# Designing a minibinder against a Motiliproteus UspA domain

This site on the UspA domain-containing protein from Motiliproteus posed a mixed chemical problem. A binder had to cover aliphatic and aromatic side chains while accommodating the exposed loop backbone and charged groups beside them.

Target sequence: MSKNILLPVDPQEPELVNKALNMAVTQAREQNATLHVLTVLPGFNNPMVASYFPEDAMKQALKTASEKLSSYLEENAPSDIQVQLHAQSGNPYKQILKLAEKLKAELIVIPSRKRNRVDQVLLGSVTAKVVERASCSVLVVRA

Starting binder, 64 residues: SIEEYYINWTIAIGKVIFKYGNPELREAYLKVVSKPNISKFDLQFELDEVLEKFEKYLKEKAKQ

The predicted pose of the binder on its target:
Amino acid sequence: MSKNILLPVDPQEPELVNKALNMAVTQAREQNATLHVLTVLPGFNNPMVASYFPEDAMKQALKTASEKLSSYLEENAPSDIQVQLHAQSGNPYKQILKLAEKLKAELIVIPSRKRNRVDQVLLGSVTAKVVERASCSVLVVRA
Amino acid sequence: SIEEYYINWTIAIGKVIFKYGNPELREAYLKVVSKPNISKFDLQFELDEVLEKFEKYLKEKAKQ
């Protein structure tokens, strides 16, 4: 009877991550769930694009992202909840949904970037895909 | 750095699209990278879509 909550983050957007993290932590405490934090970097599916990079470039980028995310969580996540880190490469919404299914996640907490005043109600493409396709509840955290 | 990884990945896609693509693919690439305030996840998704169209273009071109 393990419960899991998934929080996809971009470590390059710390303000949005802080708000979403706080909401995800609250949910994890209330449900006695493990918080899974996921970051997704661009992958090299196309060989022509891959040829512009050293062979280990993606591995090093994933390692750096994991280290940055780990340091962030040590400073900002409370020590009373279980946290697991995940770094993947590829299409963001597909990786989010894949991990959510693997974990049988109860909830996806997904940050959604601020929009200009005209487009306040529109979701970004990745957020919209996750909301449409997820088989669990999705909490969209607006900036 | 992670920022450099994203920049280099974006540039590499542009080099491939401009060298081997067509005018429509080049326009699609420029439209994505010109968007103000695009999130990293949306940038990844949208550039991956440009690459998928490019791969289809190459596949169809090879059949001719």

All structures and binding effects here came from computation, not experiment. Mutations were made only in the binder, each variant starting from the baseline, the best design so far. They were carried forward only when the variant ranked better.

## 1. N37→Q/F45→G

The backbone of binder loop residue N37 hydrogen-bonded to target R113, and F45 in helix 3 lay against target Y93, S125, V126 and K129. The variant ranked about level with the baseline. Q37 reached target N116, while G45 only grazed the surface. New hydrogen bonds from binder W9, D42 and Q44 may have offset the missing ring.

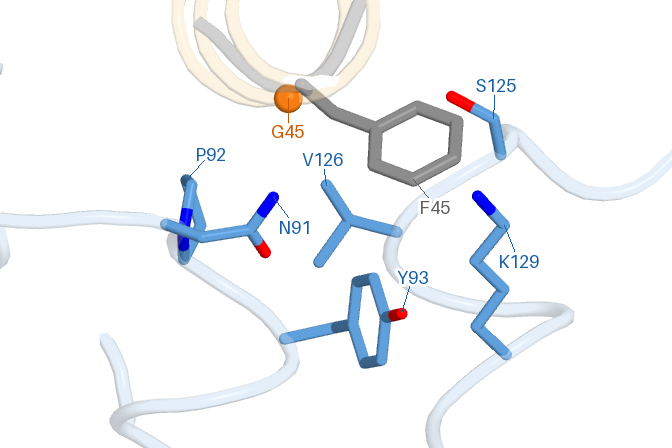
F45→G near target Y93, V126 and K129, with the old side chain gray, the new residue orange and target residues blue. The close-ups each come from a single predicted structure, whose polar contacts are dashed; the description keeps to bonds found in a majority of the models.

## 2. K40→N/E55→D

In binder helix 3, K40 touched target D10 and E55 hydrogen-bonded to target N46. The predicted effect was positive, and this became the baseline. N40 added a hydrogen bond to D10, and D55 kept the one to N46. Shorter side chains may have held these partners at less cost in flexibility.

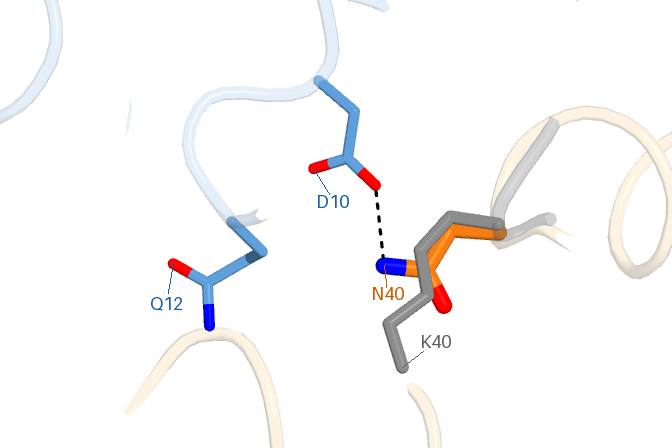
K40→N beside target D10 and Q12.

## 3. W9→Y/A12→I

In binder helix 1, W9 contacted target P42 and F44 and hydrogen-bonded to the G43 backbone, while A12 faced target Y52 and F53. This pair ranked worse. Both replacements reached target V49, but the G43 bond disappeared, as did binder K15's contact with Y52. The lost bond or crowding by isoleucine could have been responsible.

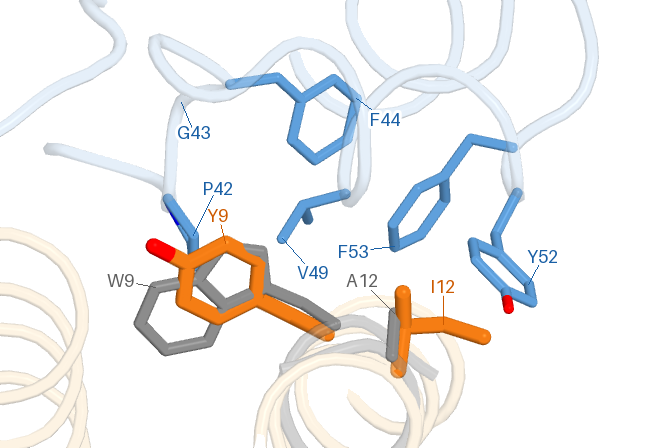
W9→Y/A12→I near target G43, F44, Y52 and F53.

## 4. Q44→Y/F54→Q

Binder Q44, in helix 3, hydrogen-bonded to the backbone of target V40, L41 and G90, and binder F54 rested on target M48. The predicted effect was strongly negative. Y44 touched only target P42, and Q54 found no steady partner. A bulky ring probably fitted poorly against the polar backbone, while M48 lost hydrophobic cover.

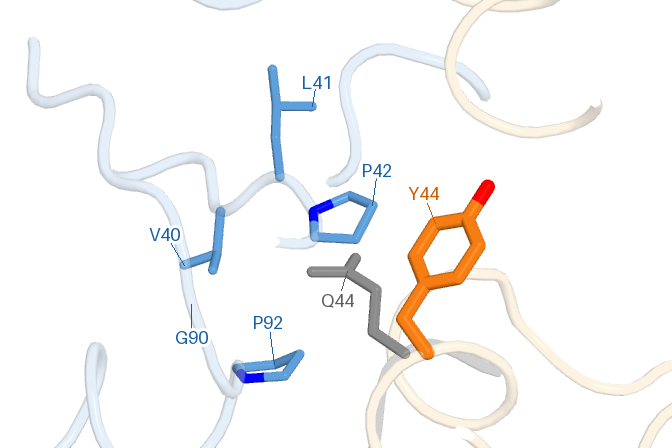
Q44→Y among target V40, L41, P42 and G90.

## 5. Y5→F/F45→H

Binder Y5, in helix 1, sat among target F44, M58 and A61 and hydrogen-bonded to the P42 backbone. Binder F45 covered the target patch around Y93 and V126. The variant ranked better and replaced the baseline. F5 gave up the bond but reached target F53, while binder H45 and D48 both hydrogen-bonded to target N91. Each ring plausibly matched its surroundings better, one nonpolar and the other partly polar.

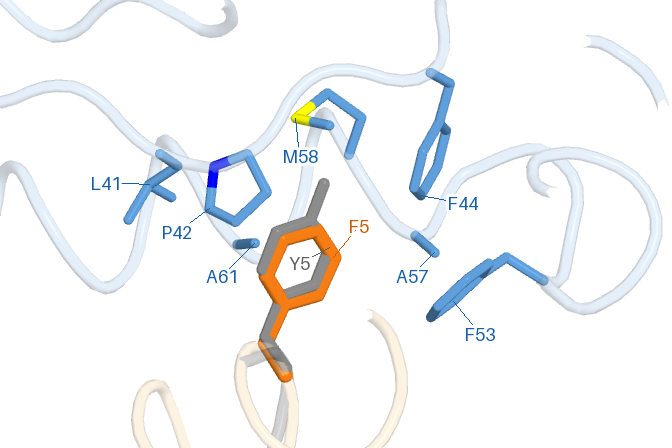
Y5→F among target P42, F44, F53 and M58.

## 6. N40→E/L51→A

On binder helix 3, N40 hydrogen-bonded to target D10, and L51 leaned on target N46 and V49. The result ranked below the baseline. E40 touched target D10 and Q12 without the bond, and A51 lost steady contact. Repulsion between acids and reduced hydrophobic burial were both plausible causes.

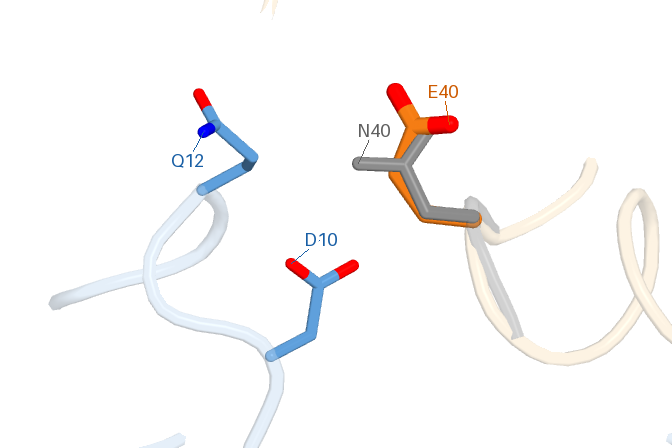
N40→E beside target D10 and Q12.

## 7. F41→M/D42→Y

Binder F41, early in helix 3, nestled among target P8, V9, V40, P92 and V126. Its neighbour D42 hydrogen-bonded to the backbone of target S125 and V126. Together the mutations had a negative predicted effect. M41 retained only P92 and V126, and Y42 merely brushed S125. Methionine likely filled the space less well, and tyrosine did not replace the carboxylate's backbone bonds.

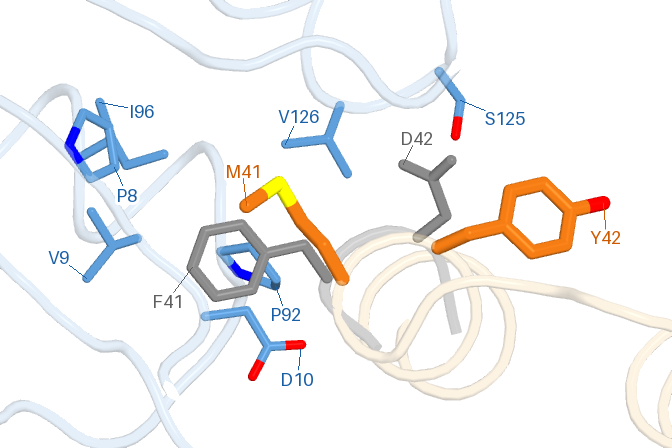
F41→M/D42→Y near target V9, P92, S125 and V126.

## 8. Y20→S/L58→M

Binder Y20 in helix 1 and L58 in helix 3 both touched target M48. The ranking hardly moved. Neither replacement made steady contact, suggesting that these interactions were dispensable while binder V16 and F54 remained beside M48.

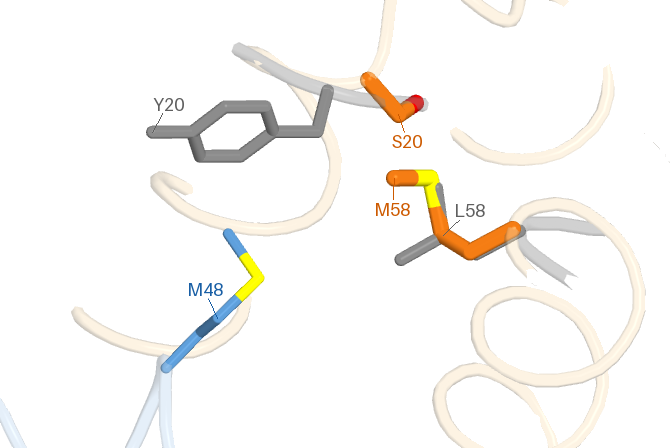
Y20→S/L58→M around target M48.

## 9. L51→A/F54→Y

In binder helix 3, L51 contacted target N46 and V49, and F54 met target M48. The variant ranked worse. A51 had no steady partner, Y54 only skimmed N46, and binder L58 lost M48. A second setback involving L51→A suggested that the leucine mattered, although it was never mutated alone.

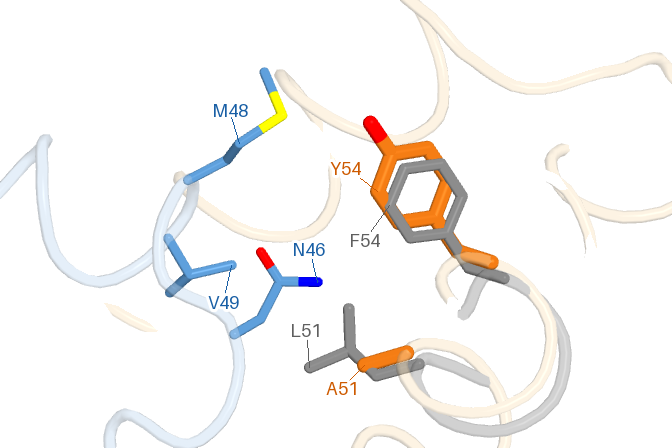
L51→A/F54→Y near target N46, M48 and V49.

## 10. A12→I/I38→E

Binder A12 faced target Y52 and F53, and the backbone of binder loop residue I38 hydrogen-bonded to target R113. The predicted effect was negative. E38 lost that bond. I12 added target V49, but binder N8, W9 and K15 each lost an interaction. As in variant 3, a branched side chain may have crowded helix 1.

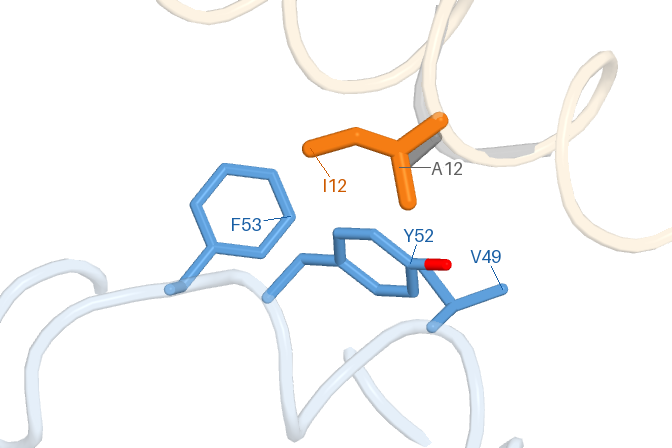
A12→I against target V49, Y52 and F53.

## 11. I13→V/Q44→N

Binder I13, in helix 1, touched target V49, while binder Q44 bonded to the backbone of target V40, L41 and G90. This combination ranked better and became the baseline. V13 still met V49, and N44 stayed against target P42 and P92 but kept only the G90 bond. With hydrogen bonds also lost elsewhere, the contacts did not explain the gain.

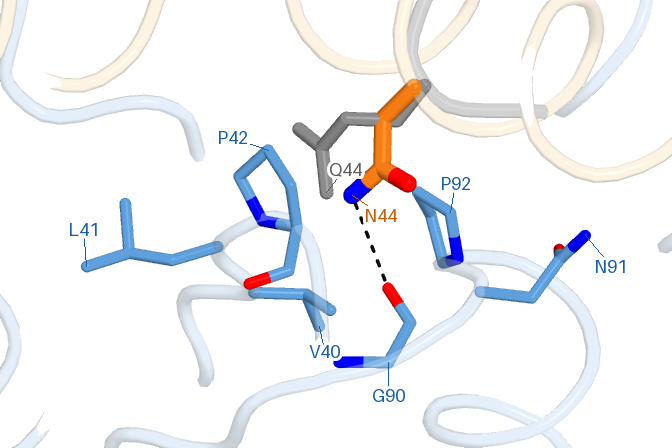
Q44→N among target V40, P42, G90 and P92.

## 12. V13→T/N37→G

Binder V13 contacted target V49, and binder N37 bonded to target R113. The predicted effect was neutral. The more polar T13 scarcely reached V49. G37 preserved the R113 bond, presumably because it required only the binder's backbone.

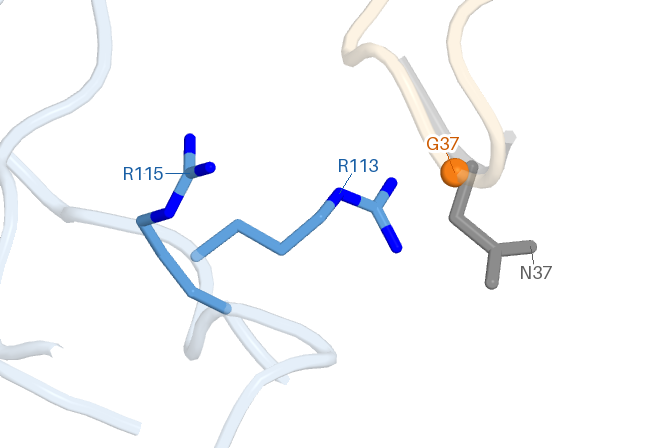
N37→G near target R113 and R115.

## 13. F5→E/D55→H

Binder F5 lay among target P42, F44, F53, M58 and A61, and binder D55 hydrogen-bonded to target N46. The variant ranked far worse. E5 retained only A61, whereas H55 kept its bond and added target M48 and V49. Placing a charge in a hydrophobic cluster was the likelier cause, though the mutations were not separated.

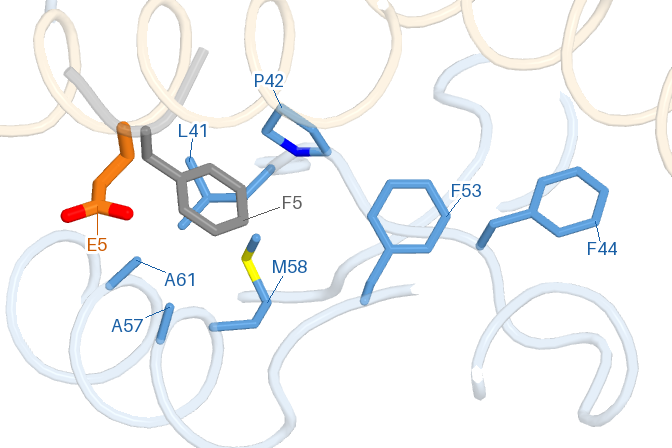
F5→E among target F44, F53, M58 and A61.

## 14. E3→L/D48→E

Binder E3 in helix 1 grazed target Q12, and binder D48 in helix 3 hydrogen-bonded to target N91. No clear change in rank followed. L3 remained marginal, and E48 touched N91 without bonding. Binder H45 switched its hydrogen bond from N91 to target S125, perhaps compensating.

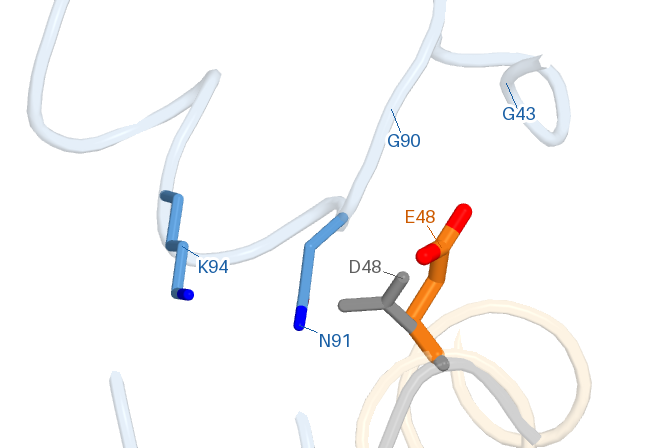
D48→E near target N91 and K94.

## 15. V13→K/E52→D

Binder V13 met target V49, while binder E52 in helix 3 formed a salt bridge with target K94. Here the predicted effect was negative. K13 still touched V49, but D52 lost the bridge. Aspartate may have been too short, or lysine too polar for its hydrophobic neighbour.

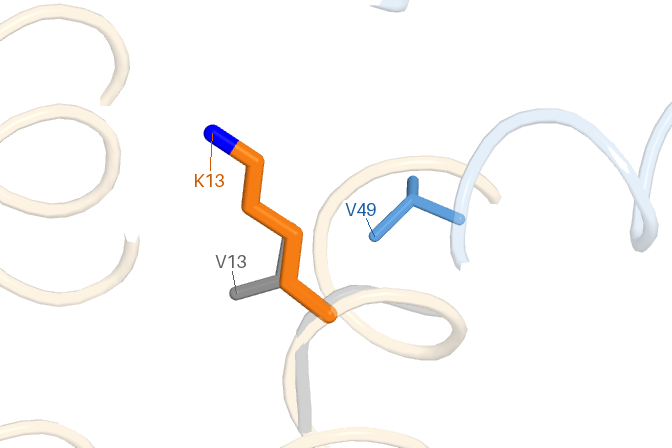
V13→K beside target V49.

## 16. N37→G/D48→T

Binder N37 and D48 hydrogen-bonded to target R113 and N91, respectively. The variant ranked alongside the baseline. G37 again kept the backbone bond, and T48 touched N91 without bonding. As in variant 14, the aspartate's bond appeared dispensable.

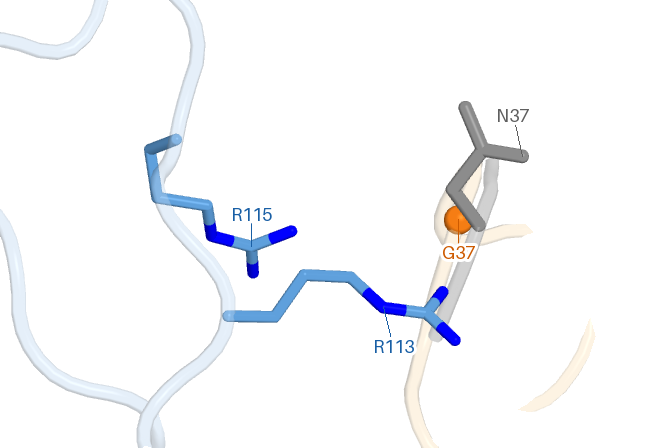
N37→G with target R113 and R115.

## 17. E52→R/D55→S

Binder E52 paired with target K94, and binder D55 bonded to target N46. The ranking was essentially unchanged. R52 made no steady contact and S55 only brushed N46, so neither interaction seemed essential. This pointed toward K13 as the likelier problem in variant 15.

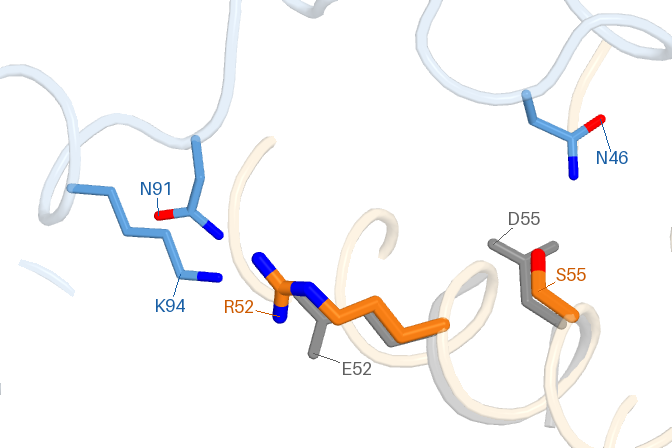
E52→R/D55→S near target N46, N91 and K94.

## Final design

Variant 11 was the best overall, carrying Y5→F/I13→V/K40→N/Q44→N/F45→H/E55→D. It ranked far better than the start, and its interface was predicted with confidence.

Final sequence: SIEEFYINWTIAVGKVIFKYGNPELREAYLKVVSKPNISNFDLNHELDEVLEKFDKYLKEKAKQ

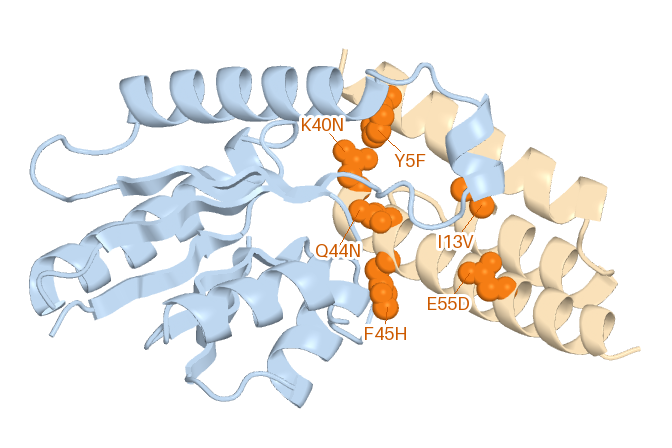
The final complex, with the target pale blue, the binder pale orange and mutated side chains as orange spheres.

## What the target wanted from a binder

Along binder helix 1, the predictions favored a fitted hydrophobic face: F5 and W9 against target P42 and F44, a small A12 against target Y52 and F53, and an uncharged residue at 13 beside target V49.

Along binder helix 3, they favored hydrophobic F41 near target P92 and V126, with binder L51 and F54 covering target V49 and M48. Compact polar side chains suited the rest: binder N40, D42, N44 and H45 bonded to target D10, the S125 and V126 backbone, the G90 backbone and N91, respectively. Binder positions 3, 20, 37, 48, 55 and 58 tolerated some substitution.

Because mutations came in pairs, individual preferences remained inferences. The predictions most strongly disfavored variants with a charge at binder position 5 or a bulky ring at 44. They also argued against enlarging A12, trimming L51, replacing F41 and D42 together, or placing an acid beside target D10.